# Minibinder mutants against a winged helix-turn-helix transcriptional regulator from Chloroflexota

Target sequence: MPKLAPVTDLIETLKLLADPTRLAIFNLLMQGVQCNCELGDQLGLPMNLISHHLKALRDAGWVNAERDANDARWVYYAINPRALNQLREQLSAFLDPQRIKPRQPKCGPRVDAAASTRVAQRERVGK

Starting binder: SNEYAIILFLILILAISDEERVKKRIEAFKERAKERGMSDKETELVVEAAKSIFRRLQELESS

Modelled complex:
């Protein structure tokens, strides 16, 4: 079951995806490649490096692994089908403009600037 | 670093549903990647993954 992540977990998830090699693996998995040997062949990378990246993606919830029902030596990897949408939903909730609180102009040079202008104009007229 | 440029790009791709806006962000990312010295191979890997992510999210919205 996917979890609503805190902001720090969201940033860490995005950092995980922000590696060109991990993104390439992710892309090949989305295109139907399912085993680390073919990932390694297509990317020209050693299988231990591919396994390292797959573990990172699994630990972050992007990828599921399943052993073959008839031959447990084979492990098949697949994208978690809802992980992208859940990431989008978490990001959208964080960036929702309705979270912006009304301004409270208690500091800065523009506090009551219009009122200050009117006061100055009234003072000059009284003179 | 190249990490933060890729992170920003992914955030924009995830937040945008308009295909034309996504195309503009992809071209902007390619220009930024070239300026930062990112290899053409790495840039292509990132761009292709971003296109796949966008298409997948559109499919989920349509279902």

All structures and binding effects described here were predicted by computation, and none was measured.

## The binder's first and third helices

The p.Met38Trp/p.Ala49Tyr/p.Leu60Val mutant fell far below the starting design, the initial reference, in predicted affinity. Binder Ala49 had rested against target Leu23, while Met38 and Leu60 only grazed the target. A tyrosine ring may have been too large for the alanine's space, but the mutant could not be placed reliably, and the other mutations may have contributed.

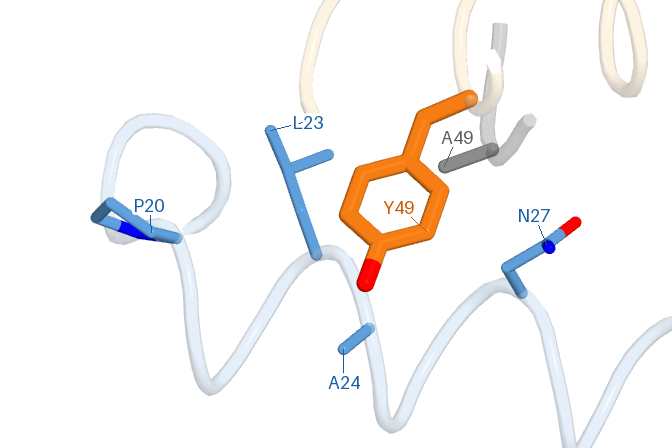
Binder p.Ala49Tyr beside target Pro20, Leu23, Ala24 and Asn27, with the old side chain gray, the new one orange and target residues blue. Dashes in these pictures mark polar contacts in a single prediction; the text counts only contacts that most of the models share.

Predicted affinity dropped sharply with p.Leu14Pro/p.Ile16Leu/p.Leu45Phe. Binder Leu14 had lain against target Leu87 and Leu91, with a backbone hydrogen bond to target Arg88. Proline tends to break helices, making it a likely culprit, although Ile16 in the following loop and Leu45 over target Ala24 changed too. No dependable complex emerged.

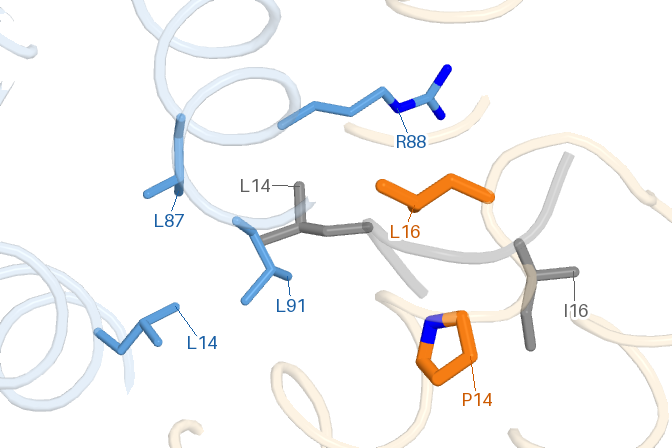
Binder p.Leu14Pro/p.Ile16Leu laid onto the reference pose, near target Leu87, Arg88 and Leu91.

With p.Ile53Met/p.Leu60Met, predicted affinity rose, and this mutant became the reference. In helix 3, Met53 kept the isoleucine's contacts with target Phe26 and Leu84. Met60 settled against target Asn85, which leucine had only brushed, and binder Leu45 gained contact with target Pro20. Flexible, unbranched methionines may have fitted this surface better, though neither was tested alone.

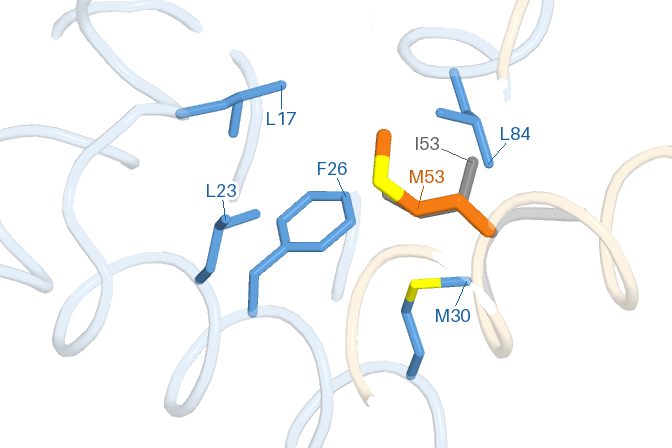
Binder p.Ile53Met among target Leu23, Phe26, Met30 and Leu84.

The combination p.Leu14His/p.Ala15Glu/p.Arg56Met was predicted to be very harmful and left the binding mode uncertain. It put polar side chains at the end of helix 1, where binder Leu14 and Ala15 had faced target Leu87, Leu91 and Leu95. Burying polar groups against leucines is usually costly. Replacing binder Arg56, which had touched target Met30 and Leu84, may have added to the loss.

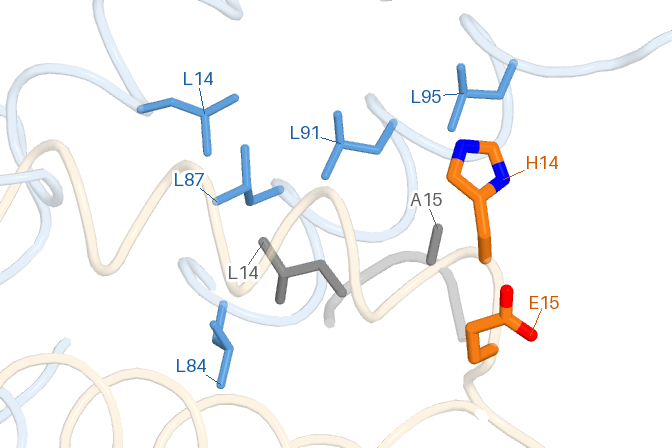
Binder p.Leu14His/p.Ala15Glu laid onto the reference pose, near target Leu87, Leu91 and Leu95.

For p.Glu3Asp/p.Ile7Tyr, predicted affinity fell steeply. Binder Ile7 had nestled against target Leu14, Lys15 and Ala18, and binder Glu3 had also touched that lysine. Tyrosine may have crowded the site, or the shorter aspartate may have fallen short. Without a trustworthy pose, these possibilities could not be separated.

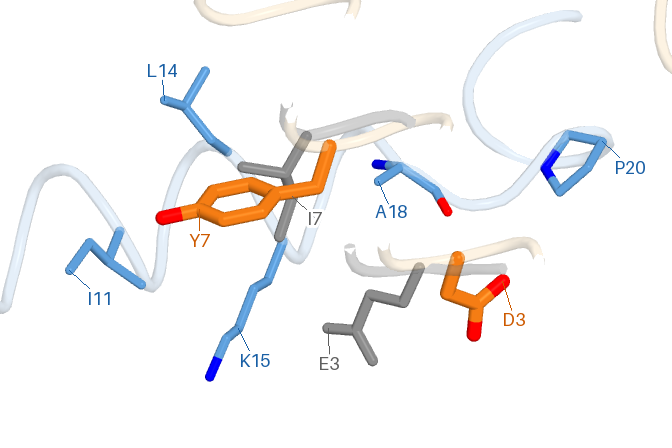
Binder p.Glu3Asp/p.Ile7Tyr near target Leu14, Lys15 and Ala18.

## Along helix 3 and at the start of helix 1

A large fall in predicted affinity followed p.Met38Ile/p.Leu45Ala/p.Glu61Leu, and no clear pose remained. Leucine could not maintain binder Glu61's salt bridge to target Arg88, and alanine offered much less than binder Leu45 to cover target Pro20 and Ala24. Either loss could have mattered, whereas Met38 had been peripheral.

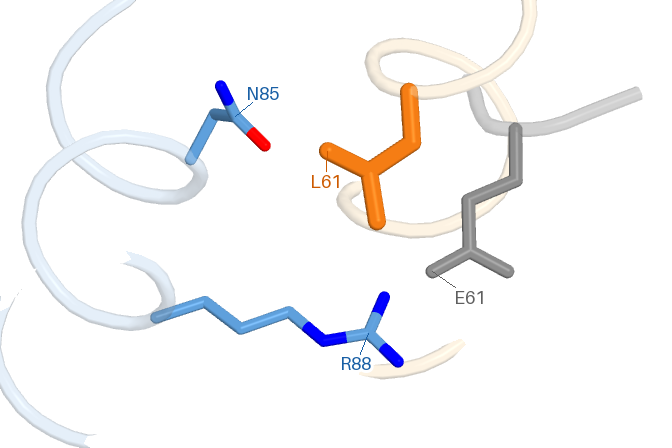
Binder p.Glu61Leu laid onto the reference pose, beside target Asn85 and Arg88.

On its own, p.Arg56Glu was predicted to be severely harmful. Binder Arg56 had lain against target Met30 and Leu84, presumably using the hydrocarbon stretch of its long side chain. Glutamate shortened that stretch and reversed the charge. The complex was no longer convincingly modelled, so it was unclear which property mattered more.

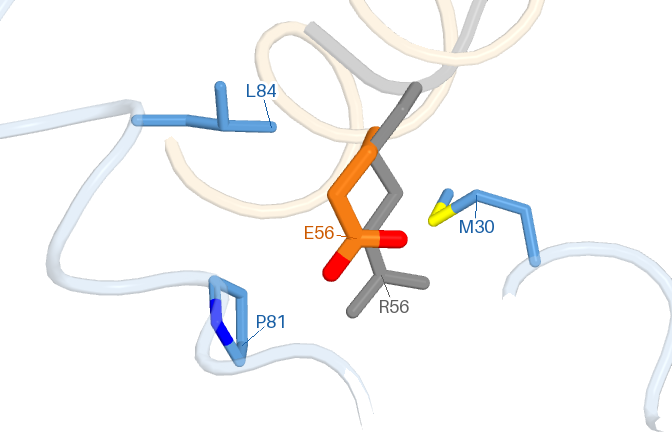
Binder p.Arg56Glu near target Met30, Pro81 and Leu84.

The p.Glu3Asp/p.Glu42Ser/p.Leu45Met mutant lost much of its predicted affinity and had no well-defined placement. Binder Glu3 had touched target Lys15, while binder Glu42 and Leu45 had both met target Pro20. The shorter residues at 3 and 42 may have thinned these contacts, though that hardly explained so large a loss.

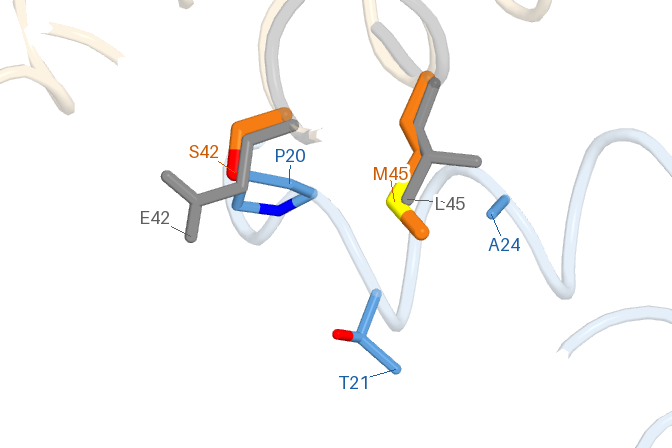
Binder p.Glu42Ser/p.Leu45Met near target Pro20, Thr21 and Ala24.

Predicted affinity was also far lower for p.Glu3Arg/p.Glu48Asp/p.Leu57Asn, whose docking was unresolved. Arginine brought a positive charge to a position facing target Lys15, and polar asparagine replaced the leucine that had contacted target Leu84 and Arg88. Both were plausible liabilities. Binder Glu48 had only skimmed target Asn27.

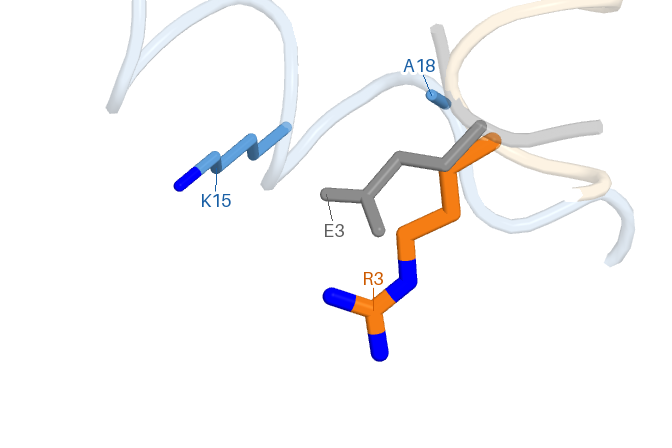
Binder p.Glu3Arg near target Lys15 and Ala18.

Introducing p.Ile7Val/p.Ala49Leu/p.Glu61Asp was predicted to do major harm. Valine trimmed the side chain facing target Leu14, Lys15 and Ala18, and aspartate shortened the partner of target Arg88 while keeping its charge. Leucine, like tyrosine earlier, enlarged binder position 49 against target Leu23. Crowding there would fit both results, but again no reliable structure was available to show it.

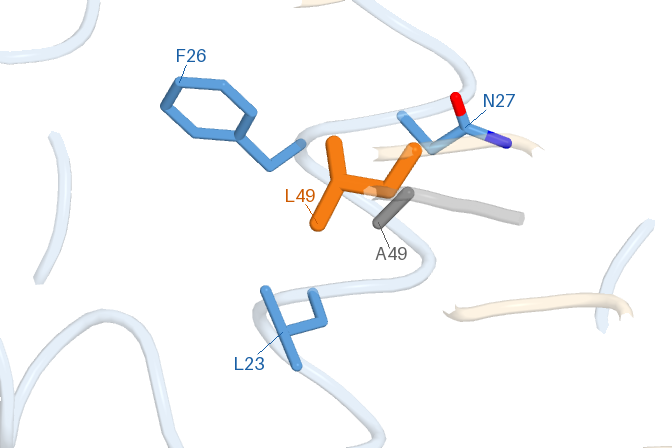
Binder p.Ala49Leu beside target Leu23, Phe26 and Asn27.

## Helix 1 and the target's hydrophobic surface

The single mutation p.Ala15Leu was predicted to be helpful and was carried into the reference. Binder Ala15 had scarcely reached target Leu95, whereas leucine made contact with target Leu91. Binder Ala49 also picked up target Asn27. The longer nonpolar side chain probably covered more of this leucine-rich patch, consistent with the poor showing of the mutant carrying glutamate here.

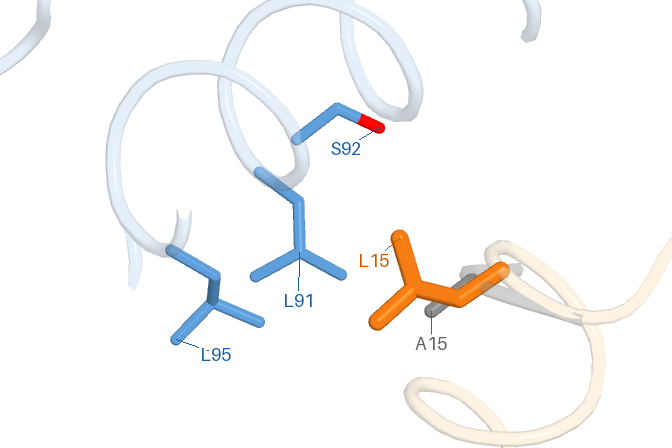
Binder p.Ala15Leu near target Leu91, Ser92 and Leu95.

With p.Ser1Gln/p.Leu14Ala/p.Met53Arg, predicted affinity plunged and the pose became uncertain. Binder Ser1 had made no lasting contact, so the other mutations were likelier causes. Alanine removed most of the side chain that met target Leu87 and Leu91, and arginine brought a charge to the site formed by target Phe26 and Leu84.

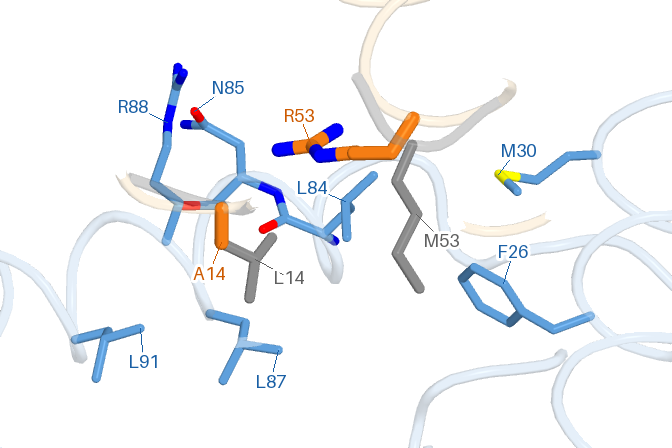
Binder p.Leu14Ala/p.Met53Arg laid onto the reference pose, near target Phe26, Leu84, Leu87 and Leu91.

Predicted affinity fell with p.Ile6Val, though less drastically. Binder Ile6 had spanned target Ala18 and Pro20, while valine, one carbon smaller, touched only Ala18. The reduced nonpolar coverage probably outweighed a new hydrogen bond from binder Arg56 to the backbone of target Met30.

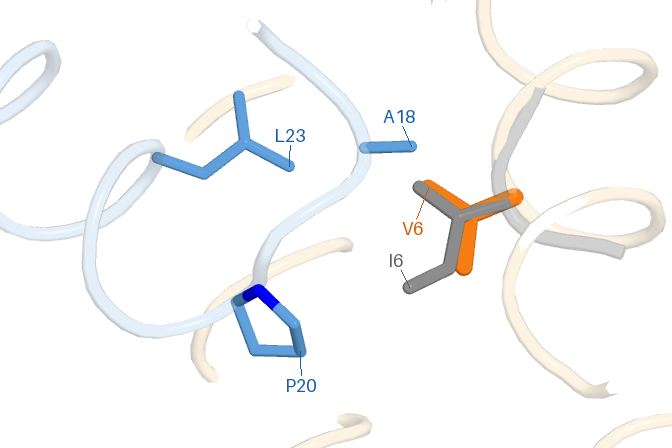
Binder p.Ile6Val beside target Ala18, Pro20 and Leu23.

The p.Leu14Glu/p.Leu57Thr/p.Met60Ser mutant showed a steep decline in predicted affinity and could not be docked with confidence. It set a charge opposite target Leu87 and Leu91, and put small polar residues where binder Leu57 and Met60 had covered target Leu84, Asn85 and Arg88. Every replacement of binder Leu14 had accompanied a large loss, although always alongside other mutations.

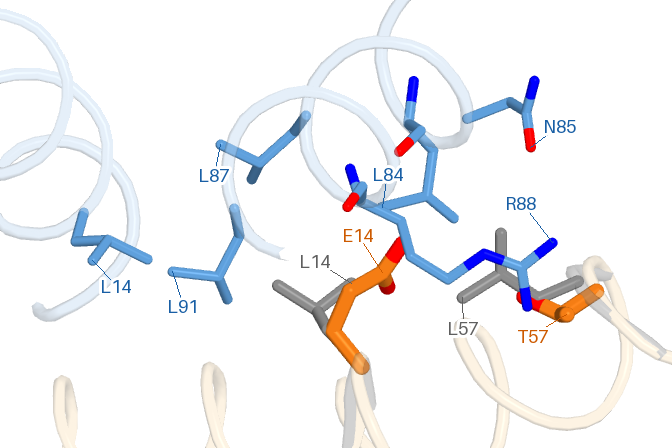
Binder p.Leu14Glu/p.Leu57Thr laid onto the reference pose, near target Leu84, Leu87, Arg88 and Leu91.

## Helix 3 from target Pro20 to Arg88

The mutations p.Glu3Asp/p.Ser52Gly/p.Leu57Gly were together predicted to be highly harmful, and no credible pose was found. The glycines removed binder Ser52's hydroxyl, a hydrogen-bond partner for target Asn27, and binder Leu57's side chain over target Leu84 and Arg88. They may also have loosened helix 3. Aspartate again shortened the residue facing target Lys15.

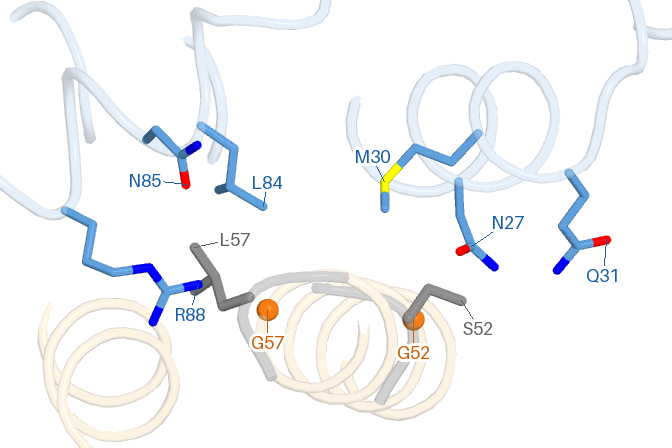
Binder p.Ser52Gly/p.Leu57Gly near target Asn27, Met30, Leu84 and Arg88.

For p.Leu45Val/p.Glu48Gly/p.Glu61Tyr, predicted affinity fell a long way. Val45 touched target Leu23 as well as Ala24, and Gly48 stayed marginal. Tyr61 still lay against target Arg88, but offered a hydrogen bond in place of the salt bridge. Binder Arg56 gained target Met30, while binder Ile6 and Val46 lost target Pro20 and binder Ala49 lost target Asn27. The missing charge pair and a helix-weakening glycine were possible causes.

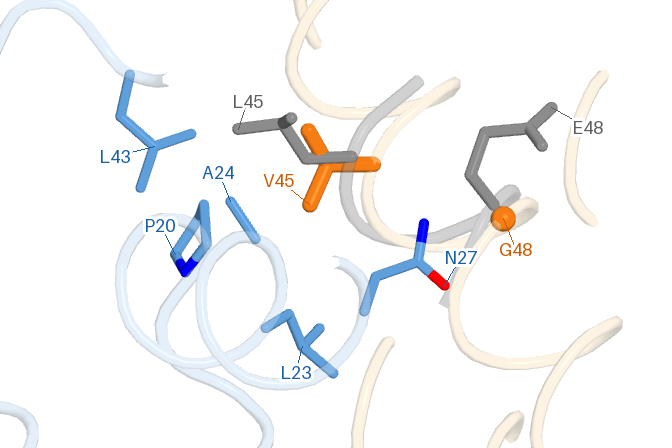
Binder p.Leu45Val/p.Glu48Gly near target Pro20, Leu23, Ala24 and Asn27.

Predicted affinity rose with p.Asn2His/p.Glu42Asn/p.Leu45Ile, which became the reference. Position 2 still made no steady contact, and Asn42 stayed on target Pro20. Where binder Leu45 had met only target Ala24, isoleucine also reached Pro20 and Leu23, and its backbone hydrogen-bonded to target Asn27. Binder Glu48 gained contact with Asn27 and a hydrogen bond to target Gln31, and binder Ala49 formed a backbone hydrogen bond to Asn27. This closer engagement of helix 3 apparently compensated for binder Ile6 and Val46 leaving target Pro20 and binder Leu10 leaving target Leu17. No mutation could be credited individually.

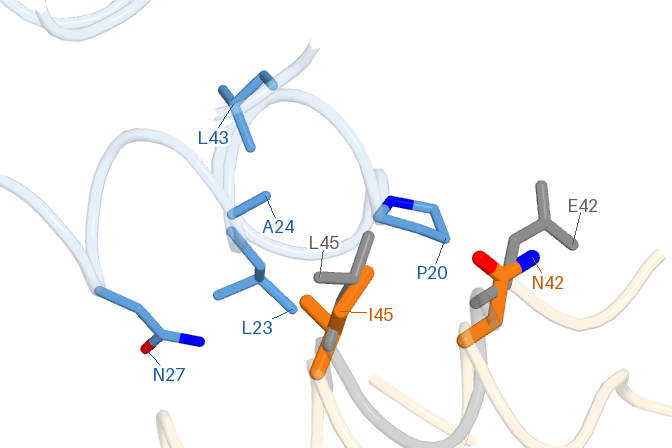
Binder p.Glu42Asn/p.Leu45Ile near target Pro20, Leu23, Ala24 and Asn27.

The p.Ile45Arg/p.Met60His/p.Glu61Asp mutant was predicted to raise affinity and replaced the reference. Arg45 kept target Pro20 and Ala24, gave up Leu23 and Asn27, and hydrogen-bonded to target Thr21, a pattern suited to its long stem and polar tip. His60 remained against target Asn85. Asp61 preserved the salt bridge to target Arg88, suggesting that it had not been the main problem in the earlier mutant carrying it. Binder Ile6, Leu10 and Val46 recovered their lost contacts, while Glu48 and Ala49 surrendered those just gained. The benefit could only be assigned to the mutations together.

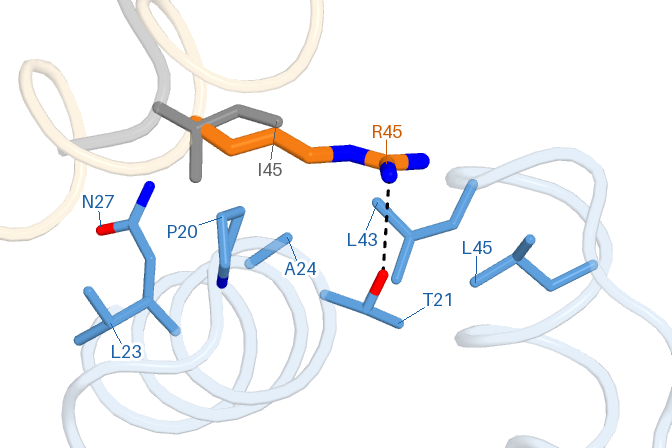
Binder p.Ile45Arg near target Pro20, Thr21, Leu23 and Ala24.

## The overall interface

That mutant was the best design, with a confidently modelled interface and a predicted affinity far above the starting design's. Relative to the start, it carried p.Asn2His/p.Ala15Leu/p.Glu42Asn/p.Leu45Arg/p.Ile53Met/p.Leu60His/p.Glu61Asp.

Final binder: SHEYAIILFLILILLISDEERVKKRIEAFKERAKERGMSDKNTERVVEAAKSMFRRLQEHDSS

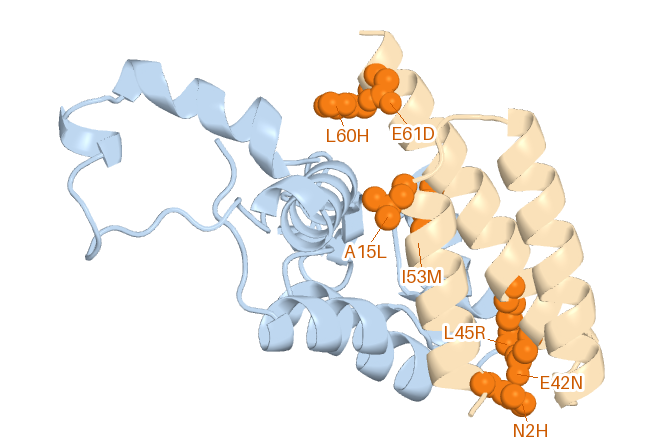
The final complex, with the target pale blue, the binder pale orange and side chains that differ from the start as orange spheres.

In helix 1, the predictions favored aliphatic side chains: Ile6, Ile7, Leu10 and Ile11 over the target surface from Leu14 to Pro20, and Leu14 against target Leu87 and Leu91. Single mutations supported isoleucine over valine at binder position 6 and leucine over alanine at 15, which lay against target Ser92 in the final model.

In helix 3, they favored Val46 and a small Ala49 at target Leu23, Ser52 bonding to target Asn27, and nonpolar Met53 and Leu57 around target Phe26 and Leu84. A long Arg56 suited target Met30 and Leu84, and an acidic residue at 61 paired with target Arg88. Binder positions 45 and 60 were more permissive, accepting isoleucine or arginine and methionine or histidine, respectively.

The predictions argued most directly against glutamate at binder position 56. On the weaker evidence of combined mutations, they also disfavored replacing binder Glu3, Ile7, Leu14 or Leu57, enlarging Ala49, charging position 53, removing the charge at 61, and putting proline or glycine into the contacting helices.